The starting design was a 64-residue minibinder that lay against a helical surface of its target, a Crp/Fnr family transcriptional regulator from Flavobacteriaceae (the sequence used may be a single domain). Nothing was measured at the bench: all structures and effects described here came from a structure prediction model.

Target sequence: MQDVLNQKLEALKLKNSQAYQDFNEAFKQGFASKGEILEPSNSTCKYLYILQSGITKQFRDKEDGTEHIIWFNFAGDLVTAFRSFVERTPTNEGIKVIADCTYLKVPRDKCYQLVEMYHEVETFVREMLEIYLIQSEERVFFLQALTAKEKYSYLQKNMPYFIQDLPQKELAKFLGITRETLSRIRKYS

Starting binder: MFAFLLRSSGSSRYIKVYEYMIEILEDIIRFLESVNSKNSKSFLAFFRSPLRRYRRYLKEEKKK

Co-folded model of the target and the binder:
Amino acid sequence: MQDVLNQKLEALKLKNSQAYQDFNEAFKQGFASKGEILEPSNSTCKYLYILQSGITKQFRDKEDGTEHIIWFNFAGDLVTAFRSFVERTPTNEGIKVIADCTYLKVPRDKCYQLVEMYHEVETFVREMLEIYLIQSEERVFFLQALTAKEKYSYLQKNMPYFIQDLPQKELAKFLGITRETLSRIRKYS
Amino acid sequence: MFAFLLRSSGSSRYIKVYEYMIEILEDIIRFLESVNSKNSKSFLAFFRSPLRRYRRYLKEEKKK
């Protein structure tokens, strides 16, 4: 993702240097420590984030006080509660930092202004949405069609940083298995 | 390519896949409709075609 994002940003710069400058200036640098909430559940999401380093999780709170993990995001990922971002309604999803992060953050209204102002920014956003669709197809298949063992094998082969960099508690919860079961899968993998 | 599209068998496991893909595509289209731009109409066609296709797949799976 990060290489593709950089390629699209370079293309934007070459096509319209003013659009690139305004786009770049709209994003503000930020930092968040492990445990911080970037977007609380039950709030209206007003930002888009680009992670530069660290790890976040998207989650929903369950009635029993535990978290249902939707996905994890790493450096180069775009992060937002997209339905809330678009609809301007409260989300049932939160975004929490699980390893210290640096990021770029842009307000929703600024994103809309830039798309209206510059055709080249609109093209950039469309291309990013095409990538988002392709990634979403892979994610949905992974989540809904694979068993825990198949998920682990898929991650090990295709996204090894999930296996390497996630805390074991978080990975076990994401796969829907106990830590003991995860330890056995790792040992015999 | 869309690996999910190659598995249009009668397996009920794909009902959830189709439902989530419909939601994602609806969100994308809603975003593009909400953007006040001069050229957004051509973007919608790229996303409307797969939306119709997943809606058809879901309808067919639910008949089984």
């Amino acid at each position: 993702m990060q290489d593709v994002l950089n390629q699209k940003l370079e293309a934007l710069k070459l096509k319209n240097s003013q659009a690139y400058q305004d786009f770049n200036e709209a994003f503000k640098q930020g930092f968040a420590s492990k445990g911080e909430i970037l977007e609380p559940s039950n709030s209206t999401c007003k930002y888009l984030y680009i992670l530069q380093s660290g790890i976040t999780k998207q989650f929903r709170d369950k009635e029993d006080g535990t978290e249902h993990i939707i996905w994890f995001n790493f450096a180069g990922d775009l992060v937002t509660a997209f339905r809330s971002f678009v609809e301007r309604t409260p989300t049932n999803e939160g975004i929490k930092v699980i390893a210290d992060c640096t990021y770029l953050k842009v307000p929703r209204d600024k994103c809309y202004q830039l798309v209206e102002m510059y055709h080249e920014v609109e093209t950039f956003v469309r291309e990013m949405l095409e990538i988002y669709l392709i990634q979403s197809e892979e994610r949905v298949f992974f989540l809904q069609a694979l068993t825990a063992k198949e998920k682990y094998s898929y991650l090990q082969k295709n996204m090894p940083y999930f296996i390497q960099d996630l805390p074991q508690k978080e990975l076990a919860k994401f796969l829907g298995i106990t830590r003991e079961t995860l330890s056995r899968i790792r040992k015999y993998s | 390519m869309f690996a999910f599209l190659l598995r249009s068998s009668g397996s009920s496991r794909y009902i959830k896949v189709y439902e989530y893909m419909i939601e994602i595509l609806e969100d994308i289209i809603r975003f593009l409709e909400s953007v006040n731009s001069k050229n957004s109409k051509s973007f919608l066609a790229f996303f409307r075609s797969p939306l119709r296709r997943y809606r058809r797949y879901l309808k067919e799976e639910k008949k089984k």

The binder's second helix ran the length of the site, from the target's Q144 and V140, past Y132 and L129, to Y112, and formed salt bridges with the target's R83 and E87. A short loop then led into the third helix, which doubled back along the target from E122 to E137. The first helix reached the site near the target's E137.

The first step, F47→W in the binder's third helix, came out far behind in the prediction. F47 had rested against the target's L129, E130 and L133, but with tryptophan there the model could not place the binder reliably. The larger double ring probably did not fit the space between the helices.

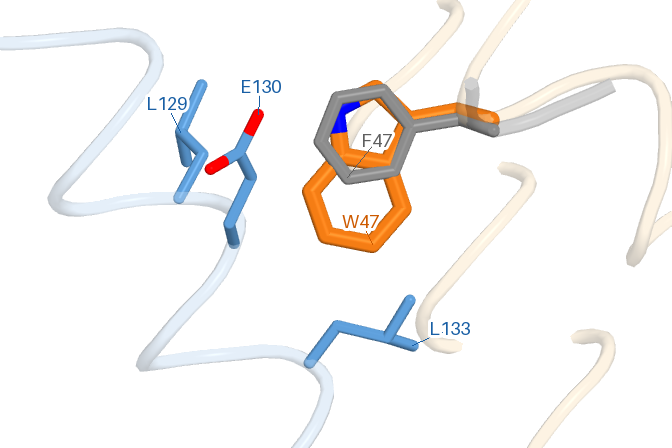
F47→W overlaid on the earlier pose near the target's L129, E130 and L133, with the old side chain gray, the new one orange and target residues blue. Dashes in these pictures mark polar contacts in a single prediction; the text goes by what most predictions agree on, which may be fewer bonds.

L32→E, in the second helix, was predicted to be severely damaging. The leucine had touched the target's L129, and the variant had no dependable binding pose. A carboxylate is costly to bury against a hydrocarbon side chain, which may explain the loss.

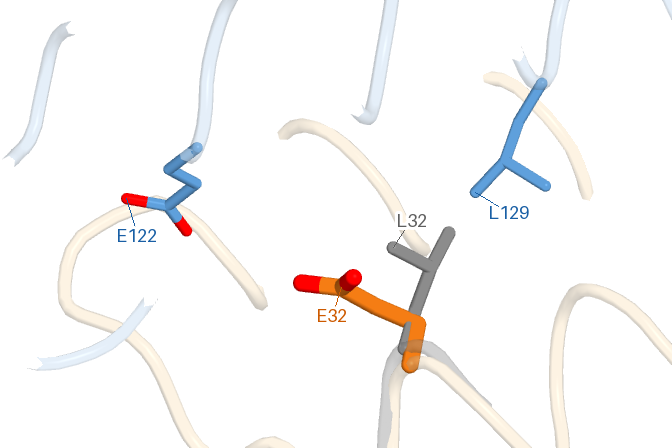
L32→E overlaid on the earlier pose, with the target's E122 and L129.

With F4→W in the first helix, computed binding was essentially unchanged. Neither aromatic residue kept a consistent hold on the target. The binder's R13 gained contact with the target's A145, including a hydrogen bond to its backbone, but this brought no clear benefit and the mutation was not kept.

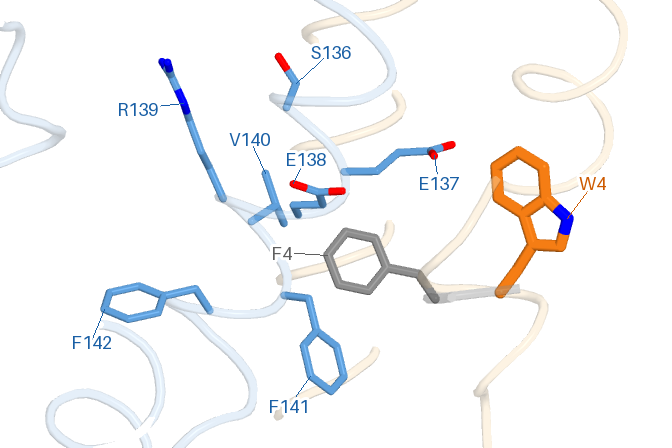
F4→W, with the target's residues S136 through F142.

Y20→Q, in the second helix, came out ahead in the prediction. The tyrosine had lain against the target's V140 and Q144; glutamine preserved both contacts and added a hydrogen bond to Q144. An amide can both donate and accept hydrogen bonds, so it plausibly suited this partly polar end of the site better than the ring did. This variant became the current lead, and later steps inherited Q20.

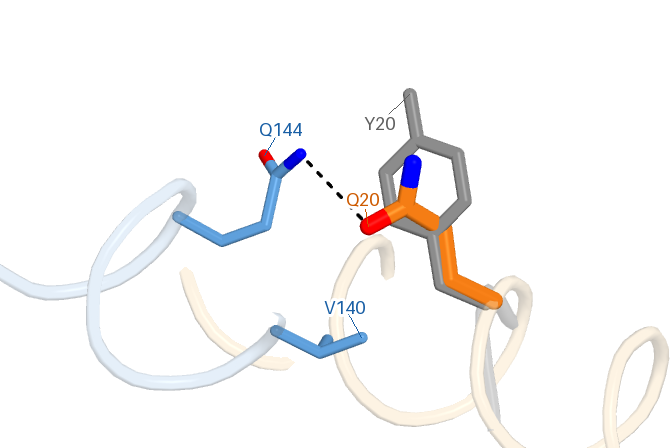
Y20→Q, with the target's V140 and Q144.

F2→V, in the first helix, was predicted to be tolerated, with no real gain. Valine reached the same target residues that phenylalanine did in the current lead: E137, E138 and F141. Elsewhere, the binder's Y14 lost touch with the target's F141, and its R30 with the target's V86. Neither those contacts nor a ring at position 2 appeared essential. The current lead was unchanged.

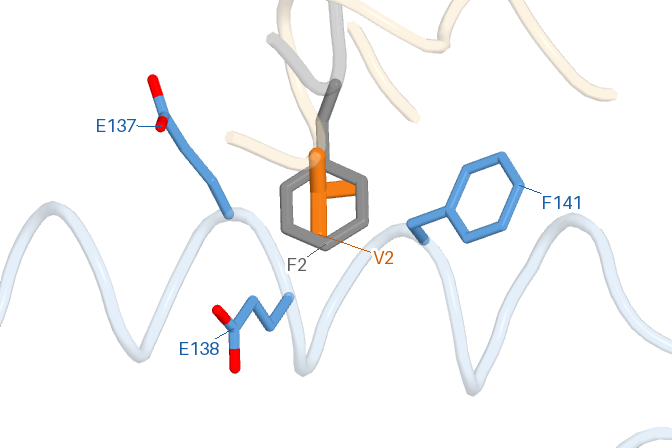
F2→V, with the target's E137, E138 and F141.

N39→R, at the start of the third helix, left computed binding about level and was not adopted. Asparagine had hydrogen-bonded to the target's H119, whereas arginine leaned against the target's E122. Although their charges were opposite, the new pair formed no salt bridge, and the exchange seems to have been an even one.

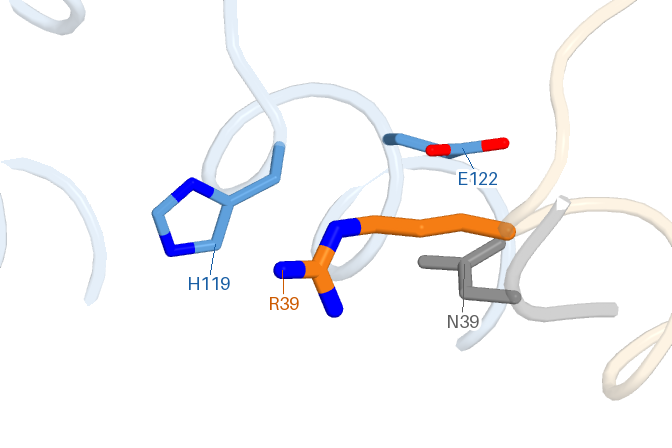
N39→R, with the target's H119 and E122.

Computed binding went down sharply with I28→Y, in the middle of the second helix. Isoleucine had nestled against the target's L129 and Y132, and the tyrosine variant could not be docked with any certainty. A long, rigid ring tipped with a hydroxyl was probably a poor match for a spot that suited a compact, nonpolar side chain.

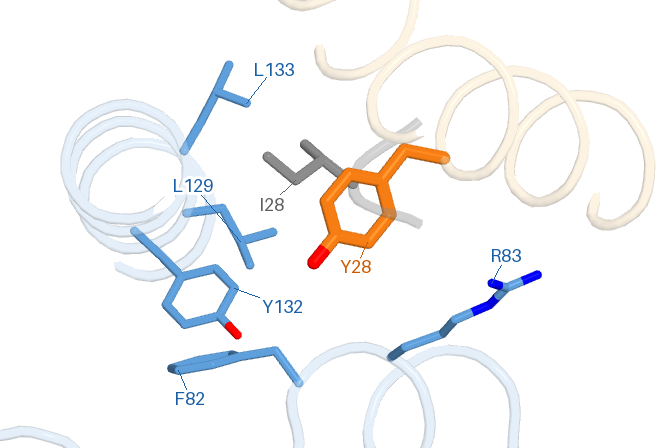
I28→Y, with the target's F82, R83, L129, Y132 and L133.

L6→E, in the first helix, came out roughly even with the current lead and was set aside. Leucine had touched the target's F141, while glutamate found no lasting partner. The binder's F4 moved onto F141, its F2 left the target's E138 and F141, and its N39 sat less closely against the target's H119. The first helix could apparently rearrange its contacts at little cost.

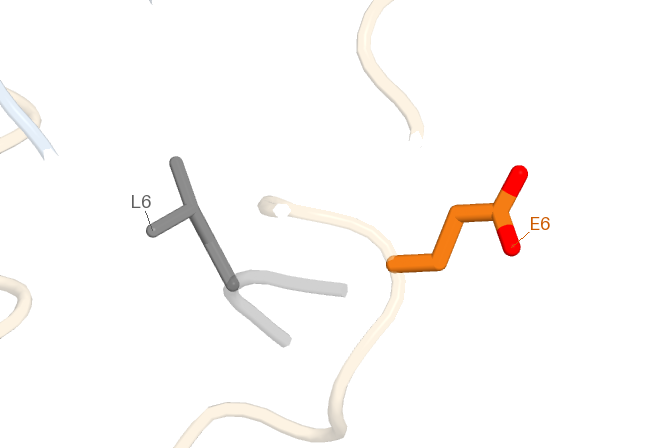
L6→E, with the old binder overlaid on the new pose and no target residue near enough to draw.

D27→E, in the second helix, was expected to give a weaker binder. Both acids lay against the target's F82 and R83 and formed a salt bridge with R83. Glutamate even avoided the aspartate's close approach to the like-charged E87 of the target, so the contacts do not account for the decline. One possibility is that the shorter side chain held the salt bridge with less strain. D27 stayed.

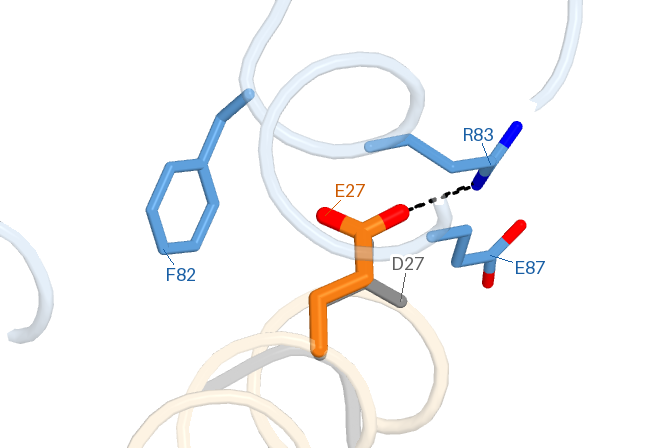
D27→E, with the target's F82, R83 and E87.

F31→K, one turn further along the same helix, fell far behind in the prediction. In the current lead, the ring sat among the target's V86, Y112, V125 and L129; with lysine, no trustworthy complex emerged. The mutation likely did harm in two ways, removing a broad nonpolar surface and putting a charge into a hydrophobic pocket.

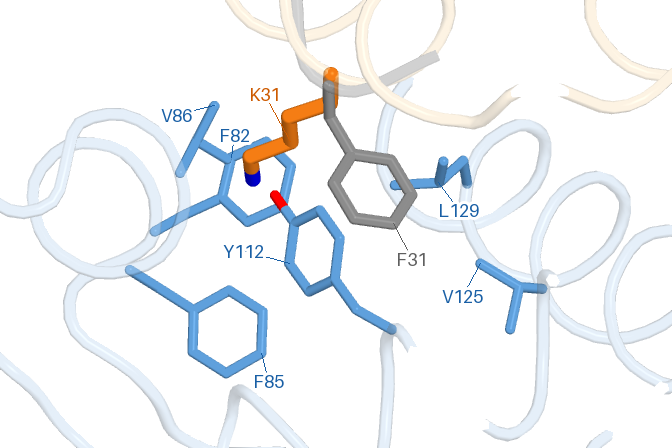
F31→K overlaid on the earlier pose, with the target's F82, F85, V86, Y112, V125 and L129.

L6→A made no appreciable difference to computed binding. Alanine gave up the leucine's contact with the target's F141, and the binder's N39 lost its hydrogen bond and contact with the target's H119. Since both a small residue and an acidic one were tolerated here, L6 probably contributed little to the interface. It remained in the current lead, as neither replacement improved on it.

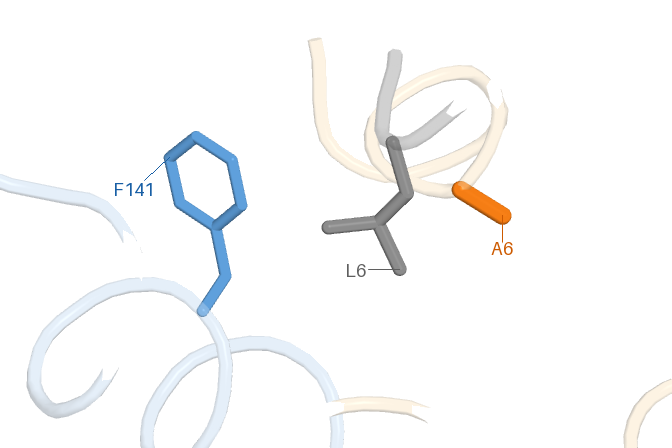
L6→A, with the target's F141.

S40→L, near the start of the third helix, was predicted to be advantageous. Serine had made no persistent contact, but leucine reached the target's E122 and R126. Those charged residues have hydrocarbon stems that a leucine can cover, and this extra buried surface may have supplied the gain; leucine also favors a helix more than serine does. The backbone of the binder's N36 gained a hydrogen bond to the target's E116, while the binder's R30, N39 and F47 lost contact with the target's V86, H119 and E130, respectively. The variant, carrying both Q20 and L40, became the current lead.

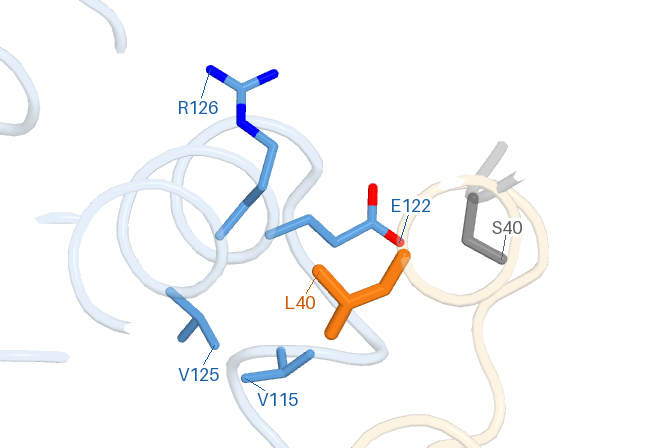
S40→L, with the target's V115, E122, V125 and R126.

N39→R, now made alongside L40, came out neither ahead nor behind in the prediction. This time asparagine started with a hydrogen bond to the target's E122, and arginine formed one with the target's H119 instead. The partners were the reverse of those in the earlier step, suggesting that a polar residue here could use either to similar effect. N39 was retained.

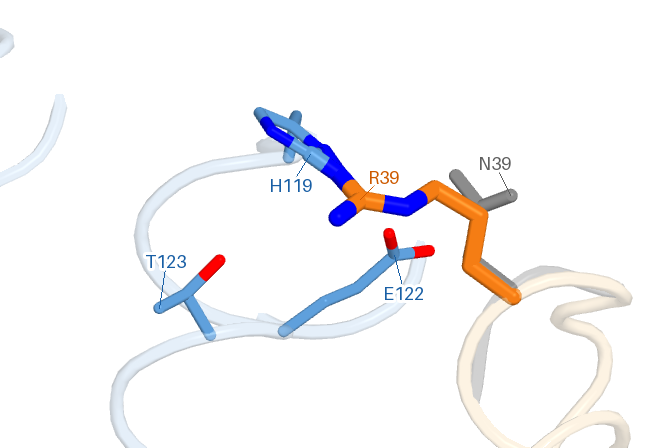
N39→R, with the target's H119, E122 and T123.

I28→T was expected to give a much weaker binder. Without the isoleucine against the target's L129 and Y132, the model again failed to settle on a credible pose. Threonine shares isoleucine's branching but is smaller and polar. Taken with the tyrosine result, this suggested that the position needed a closely fitting, fully nonpolar side chain, though size and polarity could not be separated because both replacements carried a hydroxyl.

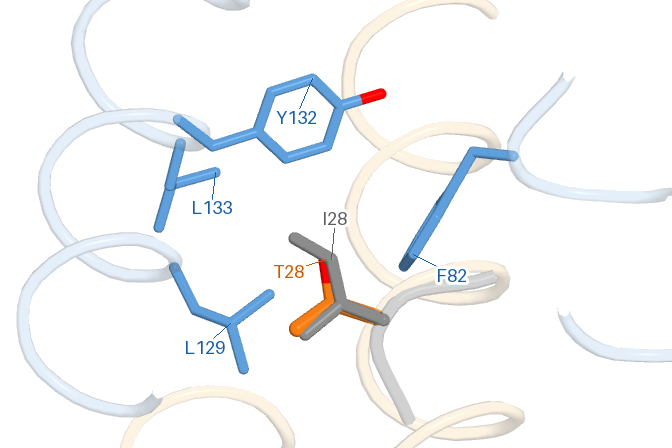
I28→T overlaid on the earlier pose, with the target's F82, L129, Y132 and L133.

Computed binding held steady with I24→V in the second helix. Isoleucine had touched the target's Y132 and S136, and the shorter valine reached only S136. The binder's R13 also lost its hydrogen bond to the backbone of the target's A145. Position 24 could apparently spare a carbon while staying nonpolar, but with nothing gained the mutation was dropped.

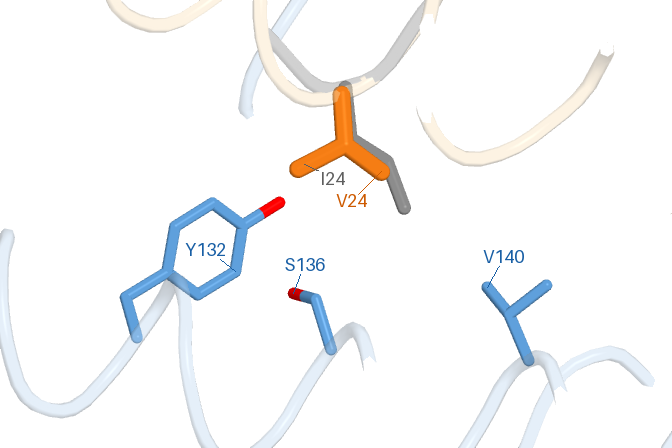
I24→V, with the target's Y132, S136 and V140.

R30→K, also in the second helix, was predicted to be neutral. Lysine preserved the arginine's contact and salt bridge with the target's E87, and no longer came close to the target's positively charged R83. Easing that possible repulsion gave no evident advantage. Either basic residue seemed adequate, and R30 was left in place.

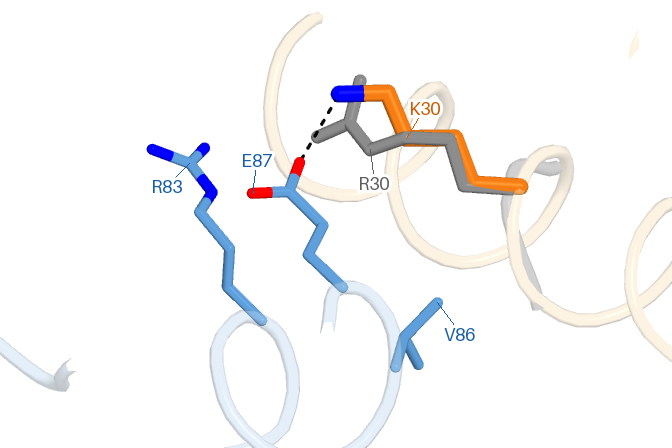
R30→K, with the target's R83, V86 and E87.

R13→K, toward the start of the second helix, finished level with the current lead in the prediction. Arginine had touched the target's A145 and hydrogen-bonded to its backbone, while lysine maintained neither interaction. This bond at the rim of the site was probably worth little, given that water competes for such exposed partners. The mutation was not carried forward.

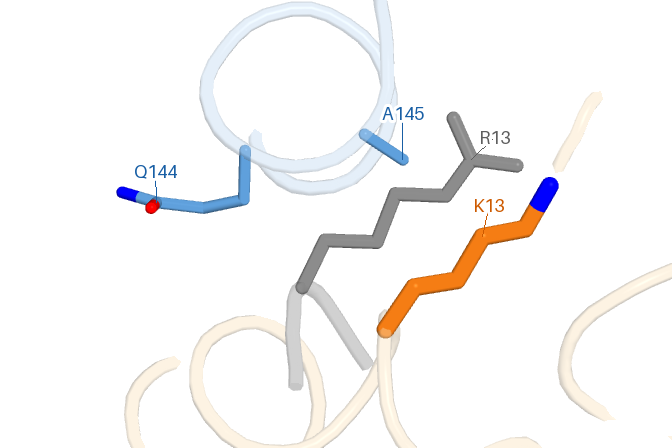
R13→K, with the target's Q144 and A145.

V35→R, in the loop after the second helix, was predicted to be highly damaging. Valine had been tucked against the target's Y112 and V115, and the arginine variant had no well-defined position on the target. A long, charged side chain presumably could not fit this small nonpolar patch, even with the target's acidic E116 nearby.

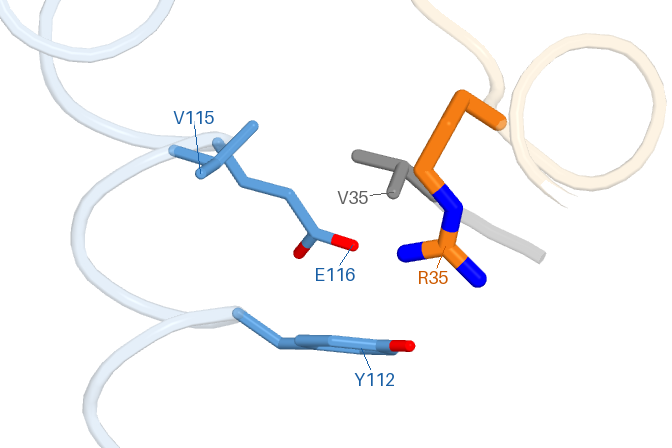
V35→R, with the target's Y112, V115 and E116.

The best design overall carried Y20→Q and S40→L. It came out far ahead of the starting design in the prediction, and its interface was modelled with confidence.

Final binder: MFAFLLRSSGSSRYIKVYEQMIEILEDIIRFLESVNSKNLKSFLAFFRSPLRRYRRYLKEEKKK

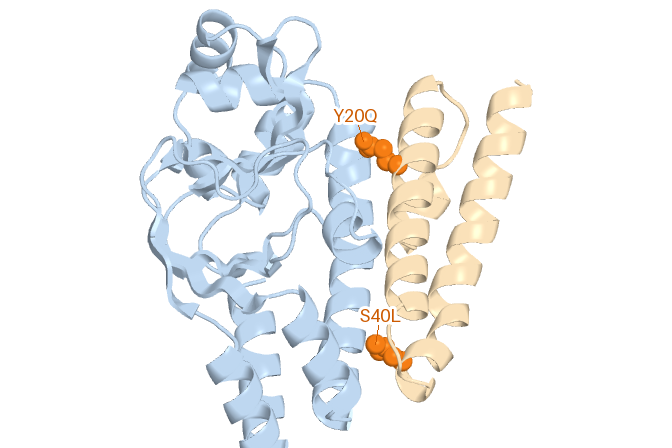
The whole final complex, with the target pale blue, the binder pale orange and the side chains that differ from the start as orange spheres.

The predictions favored a binder that fits closely over the target's hydrophobic patch around V86, Y112, V115, V125, L129, Y132 and L133. The binder's I28, F31, L32, V35 and F47 appeared to carry this interface, with phenylalanine rings at 31 and 47 and compact aliphatic side chains at 28, 32 and 35. Changes to avoid were a charge at 31, 32 or 35, a larger ring at 47, and a hydroxyl-bearing residue of a different size at 28.

Around that core, the predictions preferred glutamine at binder position 20 to pair with the target's Q144, leucine at 40 to cover the target's E122 and R126, and aspartate over glutamate at 27 beside the target's R83. Arginine or lysine served at binder position 30, opposite the target's E87, and isoleucine or valine at 24. Binder positions 2, 4, 6, 13 and 39 accepted every replacement tried, with little change in computed binding.